The target is the large ribosomal subunit protein mL53 from Chytriomycetaceae, possibly a single domain of it.

Target sequence: MAPAFLAFVDKLAINFAPIAKSSRSARTFLFQITADGHKDLNPKLALAVNQNDSIRKPSIEVTYRDKKHLVIESGSLKVADIMRDIQKHAKKLQLEEDTKNSS

Starting nanobody, numbered sequentially along the chain: QVQLVESGGGLVQAGGSLRLSCAASGSISSFDSMGWYRQAPGKERELVAAIIIEIDLPYYADSVKGRFTISRDNAKNTVYLQMNSLKPEDTAVYYCAAFDFERNTFYWGQGTQVTVSS

Predicted starting complex, target first:
Amino acid sequence: MAPAFLAFVDKLAINFAPIAKSSRSARTFLFQITADGHKDLNPKLALAVNQNDSIRKPSIEVTYRDKKHLVIESGSLKVADIMRDIQKHAKKLQLEEDTKNSS
Amino acid sequence: QVQLVESGGGLVQAGGSLRLSCAASGSISSFDSMGWYRQAPGKERELVAAIIIEIDLPYYADSVKGRFTISRDNAKNTVYLQMNSLKPEDTAVYYCAAFDFERNTFYWGQGTQVTVSS
Repeated sequence: MAPAFLAFVDKLAINFAPIAKSSRSARTFLFQITADGHKDLNPKLALAVNQNDSIRKPSIEVTYRDKKHLVIESGSLKVADIMRDIQKHAKKLQLEEDTKNSS
Repeated sequence: QVQLVESGGGLVQAGGSLRLSCAASGSISSFDSMGWYRQAPGKERELVAAIIIEIDLPYYADSVKGRFTISRDNAKNTVYLQMNSLKPEDTAVYYCAAFDFERNTFYWGQGTQVTVSS
């Protein structure tokens, strides 16, 4: 099941070396976010998968719908940590939307 | 222990094609990634093409994009490299590689020579 935070994300860029130990969490993250249902959550999501053998520091770059940018250096992080970091701002955006609709 | 056996190398004229095969002794579905490296005399080994097995996602070095295609046949536990429009610069020993992140283990083939004459 694709993560719900995708509804608040305009762009995701996932940058990693194709065969490197440090890229495992970025590849696992990519698998999870492309799970069934992600297009239903956000059909306008721009997903970029940038593979380059020279990449030493794999990263995930997030652009939220409010244009905030987040860059996560994923090489030493578990997928759960990556998800948690992205969700922090998405929760703020969800709260703002909920507050706006309640008035 | 997994063994990788390459085949399909040889001598070919520029503009020609070759298809490399890498047969694994076990299921390739258990690997995170498989790919092809090459090393020319006096040069560092470079990654030419790779595939992330779980999501069937290919990677190609800029020097081979549009000319080389990586593919796989899970039933035969084999990964292929179709090399078209070959150039003398493609001359190298080509190595098949597979990585199992669960076991933190890299497997290598013995290498197969590709020579492209002008």

All structures and outcomes here are computed predictions, and none has been tested in the lab.

## An arginine in CDR3

What does F101R do? The binder's F101 lies against the target's A20, K21, R24 and R27, and its backbone hydrogen-bonds to R24. The edit is predicted to diminish binding, and the candidate has no reliable pose. A positive charge is probably unwelcome among those basic target residues. The starting design remains the template.

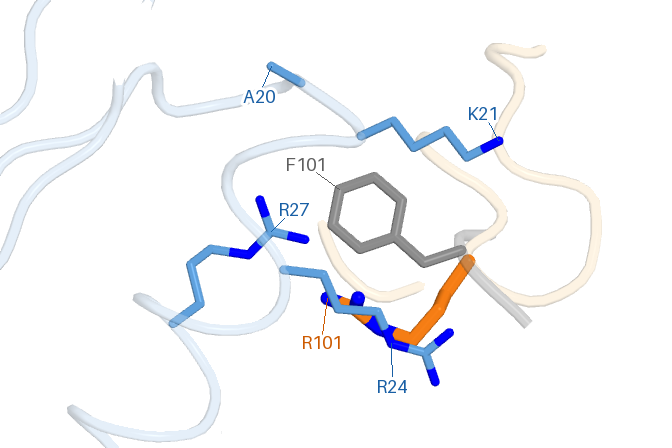
F101R, overlaid on the template's pose near target A20, K21, R24 and R27, with the old side chain gray, the new one orange and the target blue. Only one of the repeated predictions is pictured each time, with dashes for its possible hydrogen bonds; some don't hold up in repeat predictions, and the text doesn't count them.

## A charge swap and two rings

How do E54R, F99I and F106L fare together? In CDR2, E54 touches the target's F31. In CDR3, F99 and F106 both meet the target's I19, and F99 also reaches K21.

This candidate is expected to enhance affinity greatly and becomes the template. R54 and I99 keep their predecessors' partners, L106 only grazes I19, and the binder's I52 gains contact with F31. Smaller side chains may let the binder settle closer, but no single edit can take the credit.

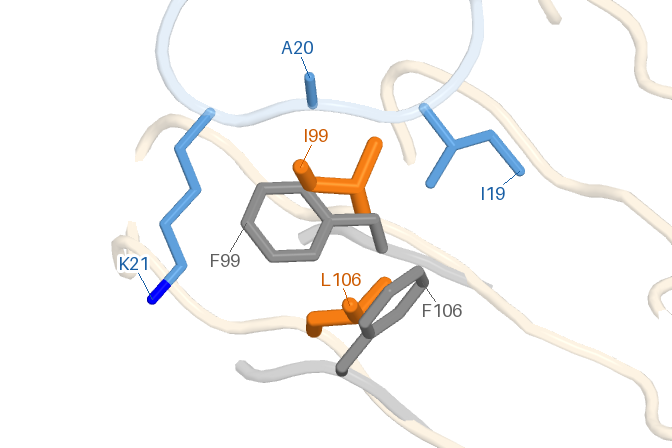
F99I and F106L beside target I19, A20 and K21.

## Moving a branch at 106

Does L106I matter, given that leucine only skims the target's I19? It is predicted to be neutral, so L106 stays. Isoleucine sits more fully against the target's I19 and K21, but the extra contact brings no evident gain.

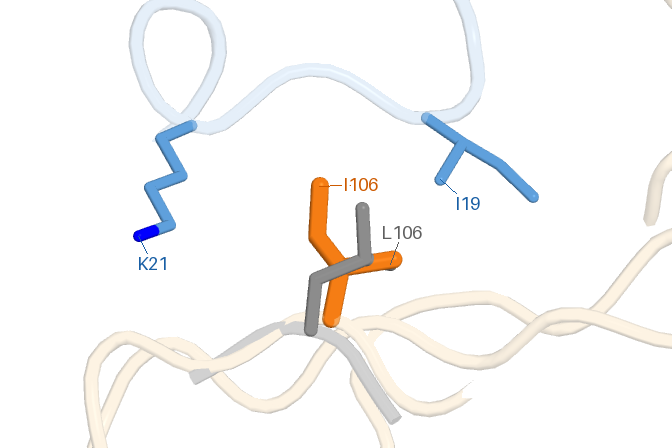
L106I beside target I19 and K21.

## An acid in CDR2

What about I55E, where isoleucine rests on L30 and F31 of a target helix? The edit is predicted to be strongly deleterious, with no dependable pose. Glutamate would probably have to shed water against this oily patch, with no opposite charge to compensate.

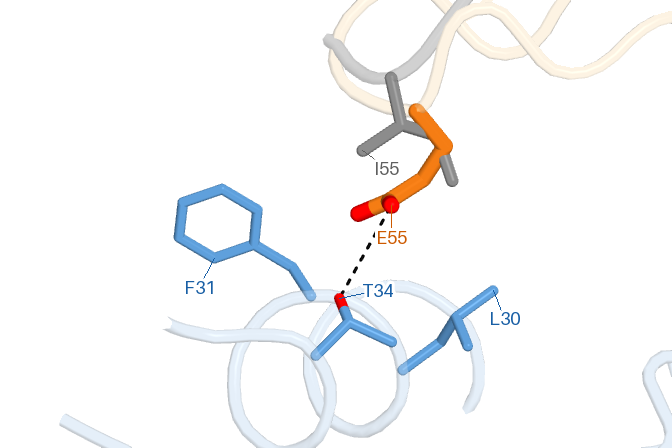
I55E near target L30, F31 and T34.

## Larger residues in every loop

What happens with S33M, I52R and E102W? S33 in CDR1 hydrogen-bonds to the target's R27, I52 contacts the target's F16, R27 and F31, and E102 brushes its R24.

The trio is predicted to diminish binding sharply, and no clear pose emerges. Methionine cannot make serine's hydrogen bond, and R52 would bring a positive charge next to R27. Either could contribute, as could tryptophan's bulk.

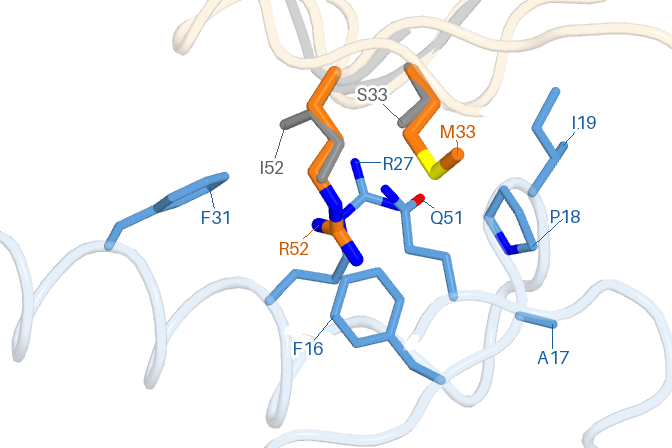
I52R and S33M, overlaid on the template's pose around target F16, P18, R27 and F31.

## Proline, valine and glutamine

How does the binder respond to Y59P, I99V and E102Q? Y59 in CDR2 leans on the target's P18 and Q51, I99 on its I19 and K21, and E102 lightly on its R24.

Affinity is expected to fall steeply, and the binder's placement is uncertain. Proline removes a broad ring and constrains the backbone, a plausible cause that cannot be separated from the other edits.

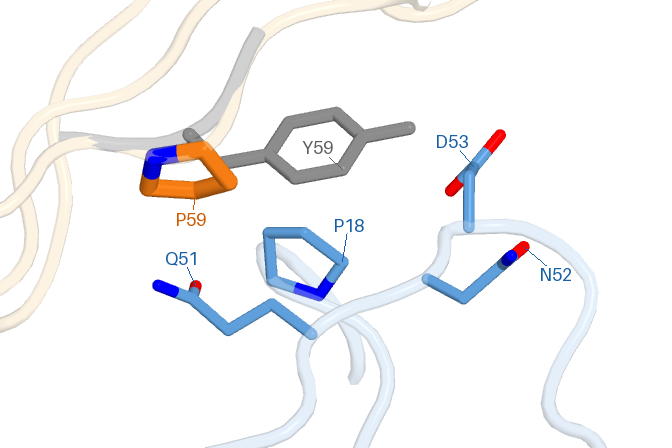
Y59P, overlaid on the template's pose near target P18, Q51, N52 and D53.

## An isomer at 52

What does I52L change? The isoleucine touches the target's F16, R27 and F31, and leucine has the same atoms, branched differently. The edit is predicted to boost binding greatly, and this candidate becomes the template.

L52 keeps F16 and R27 but leaves F31. The binder's D32 now forms a salt bridge with R27, and its A50 reaches the target's P18. Meanwhile, the binder's S33 loses its hydrogen bond to R27, and F101 no longer nestles against R24 and R27. Leucine's shape may allow a better arrangement around R27.

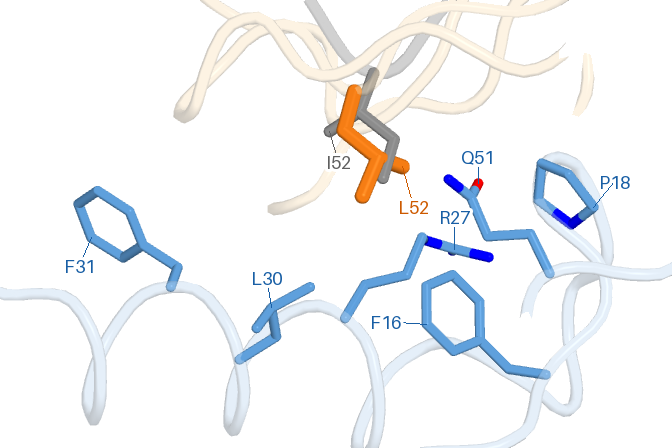
I52L among target F16, P18, R27, L30, F31 and Q51.

## A lysine at 57

What follows from L57K, where the CDR2 leucine meets V49 on a target strand? The edit is predicted to be highly deleterious.

Lysine only grazes the target's V49 and Q51. The binder's S33 and F101 regain contacts with the target's R27, but L52 moves from R27 to Q51. The template's hydrogen bonds from R54 to target T28 and from the E102 backbone to target R24 disappear. Leucine's nonpolar contact probably helps hold CDR2 in place.

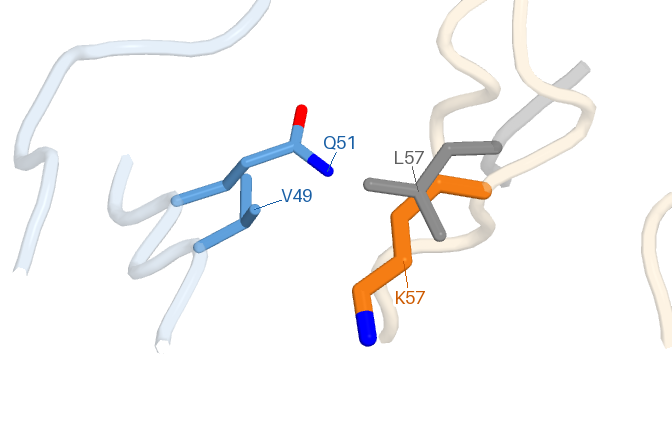
L57K beside target V49 and Q51.

## Two charges and a methionine

How do S33E, L57M and L106R work out? S33 now hydrogen-bonds to the backbone of the target's P18, L57 touches its V49, and L106 skims its I19 and K21.

This candidate is expected to reduce affinity severely and yields no trustworthy pose. Glutamate may be too large for serine's place, and R106 might repel K21. Methionine's own effect is unknown.

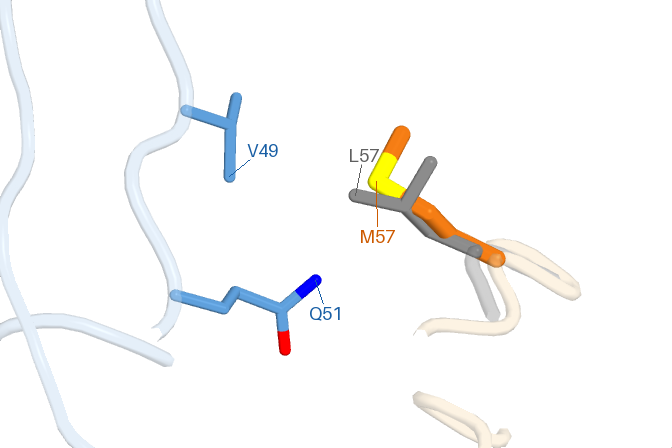
L57M, overlaid on the template's pose near target V49 and Q51.

## Three nonpolar replacements

What comes of I55V, Y59I and E102F? I55 contacts the target's L30 and F31, Y59 its P18 and Q51, and the E102 backbone bonds to its R24.

The set is predicted to diminish binding greatly, leaving the pose unresolved. Losing tyrosine's flat face or the acid near R24 could be responsible, though neither is tested alone.

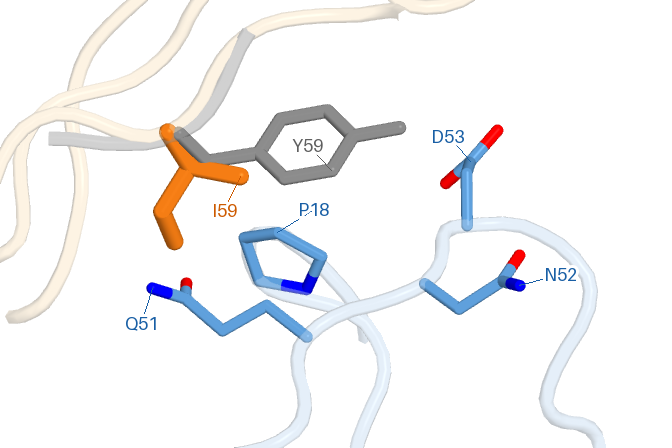
Y59I, overlaid on the template's pose near target P18, Q51, N52 and D53.

## Around the target's I19

What do G35E, I99V and L106Y do? G35 in CDR1 and L106 lightly touch the target's I19, while I99 sits firmly against it. The latter two also reach the target's K21.

The combination is predicted to be very deleterious, with no convincing pose. Glutamate in place of tiny glycine may crowd I19, although the other edits could share the blame.

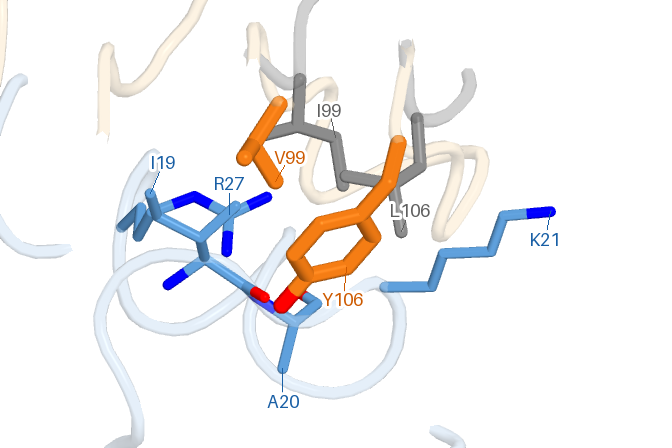
I99V and L106Y, overlaid on the template's pose around target I19, A20, K21 and R27.

## Threonine, methionine and isoleucine

What is the effect of S33T, L52M and N104I? S33 bonds to the backbone of target P18, and L52 contacts target F16 and R27. N104 in CDR3 lies along target K21 and R24, hydrogen-bonding to the K21 backbone and to R27.

Together they are expected to reduce affinity. T33 touches target I19 and M52 adds target L30, but the hydrogen bonds from 33 and 104 vanish. The binder's P58 gains a backbone bond to target Q51, while A50 leaves P18 and L57 leaves V49. The lost contacts probably outweigh the new ones.

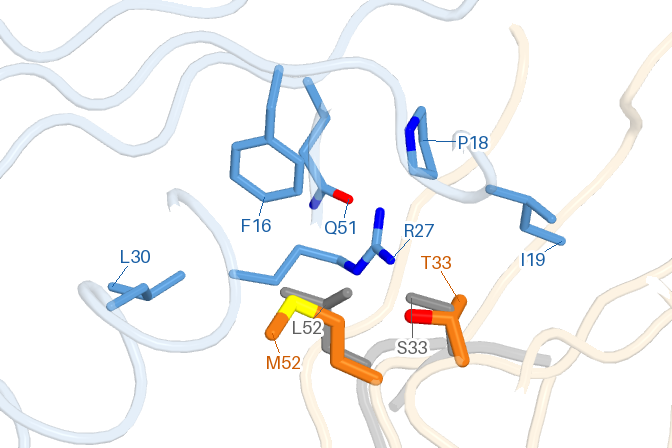
L52M and S33T near target F16, P18, I19, R27 and L30.

## One carbon fewer at 55

What does I55V do alone, at the contact with the target's L30 and F31? It is predicted to be neutral, and the template keeps I55. Valine holds both partners, so nonpolar character seems to matter more than exact size. The earlier loss with I55V, Y59I and E102F therefore probably stems from the other two edits.

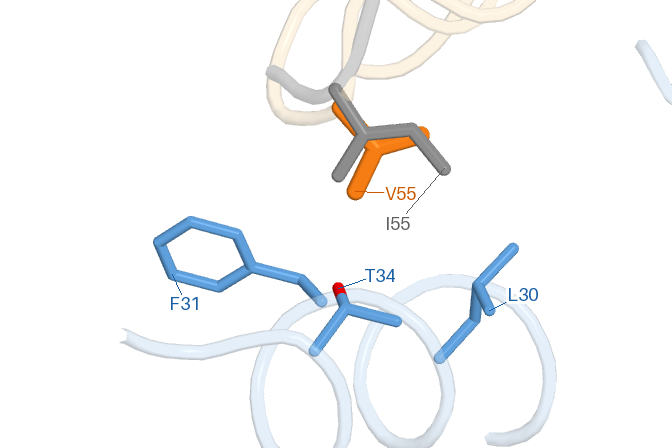
I55V beside target L30, F31 and T34.

## A proline at 57

How does L57P, replacing the leucine against the target's V49, affect the complex? It is predicted to diminish binding substantially.

The pose shifts, and proline only brushes the target's Q51. The binder's R54 loses its bond to target T28, and I99 leaves target K21. As with lysine, weakening the V49 contact seems to unsettle the wider interface, and proline may also distort the loop.

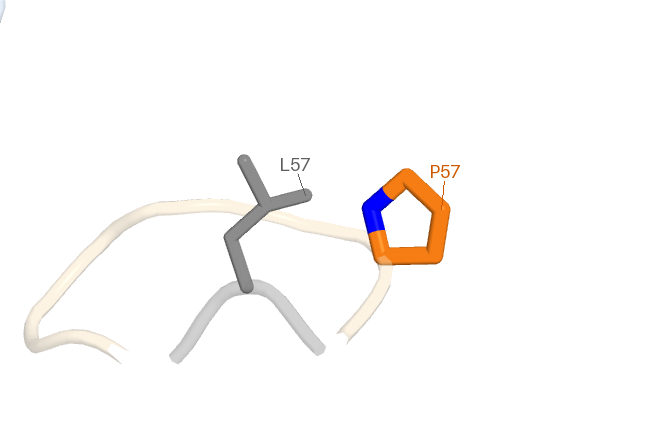
L57P, with the template laid onto the new pose and no target residue near enough to draw.

## Two serines and a tyrosine

What results from L52S, Y59S and N104Y? L52 meets the target's F16 and R27, Y59 meets its P18 and Q51, and N104 hydrogen-bonds to its K21 backbone and R27.

A large drop in affinity is expected, and no pose stands out. The serines remove much contact surface, and tyrosine is probably too long to copy asparagine's bonds.

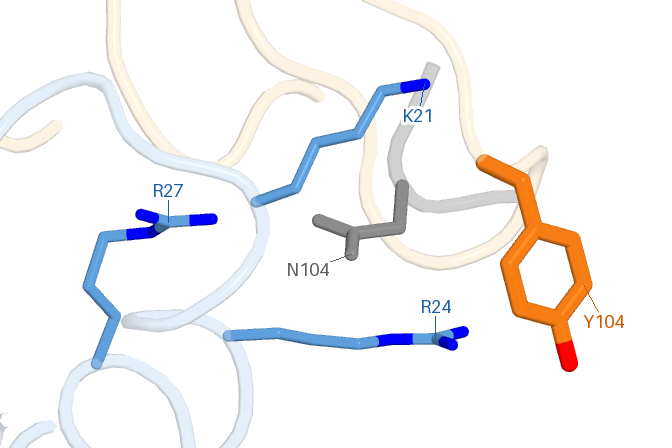
N104Y, overlaid on the template's pose near target K21, R24 and R27.

## Shorter side chains

What about L52A, R103Q and N104S? L52 rests on the target's F16 and R27, R103 in CDR3 grazes its R24, and N104 bonds to its K21 backbone and R27.

These edits are predicted to be strongly deleterious. A52 only skims R27, Q103 has no consistent partner, and S104 touches K21 without the hydrogen bonds. The binder's P58 gains a backbone bond to target Q51, but A50 loses target P18. The residues at 52 and 104 are probably too short to reach their former partners well.

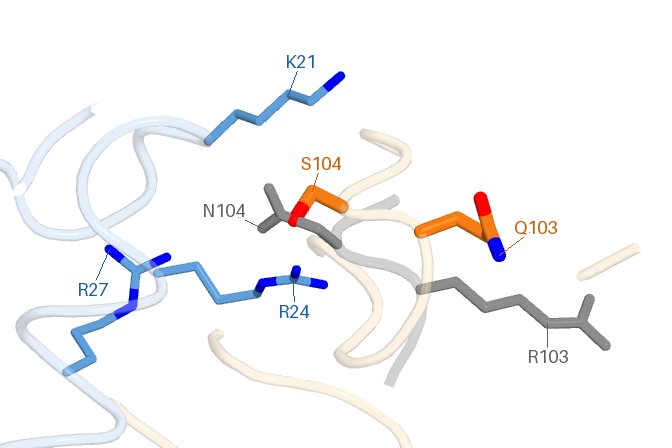
N104S and R103Q near target K21, R24 and R27.

## What this target wants

The best design carries I52L, E54R, F99I and F106L. It is predicted to bind far better than the start, with a confidently modelled interface.

Final sequence: QVQLVESGGGLVQAGGSLRLSCAASGSISSFDSMGWYRQAPGKERELVAAILIRIDLPYYADSVKGRFTISRDNAKNTVYLQMNSLKPEDTAVYYCAAIDFERNTLYWGQGTQVTVSS

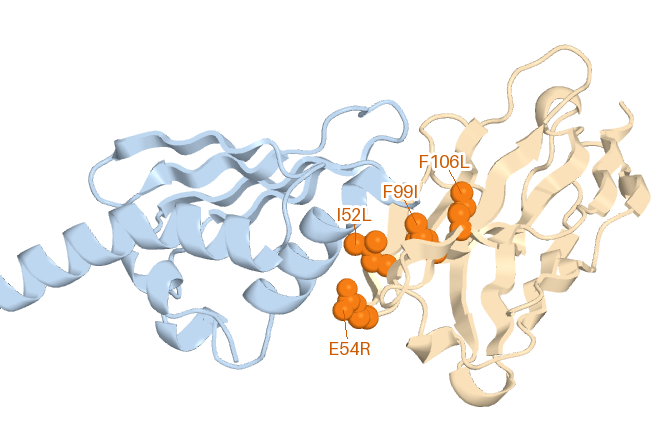
The final complex, with the target pale blue, the binder pale orange and the changed side chains as orange spheres.

The predictions favor a nonpolar core in CDR2: leucine at 52 against the target's F16 and R27, isoleucine or valine at 55 against its L30 and F31, and leucine at 57 against its V49. The binder's Y37, L47, A50, Y59 and I99 cover the target loop at P18 and I19, while 106 accepts leucine or isoleucine.

Polar contacts complete the modelled interface. The binder's D32 pairs with target R27, S33 bonds to the P18 backbone, R54 to T28, and N104 to the K21 backbone and R27. The backbone at binder positions 101 and 102 holds target R24. Support for these side chains is less direct, coming from the model's contacts and from combined edits.

The clearest things to avoid, by these predictions, are glutamate at 55, lysine or proline at 57, and arginine at 101 beside the target's basic residues.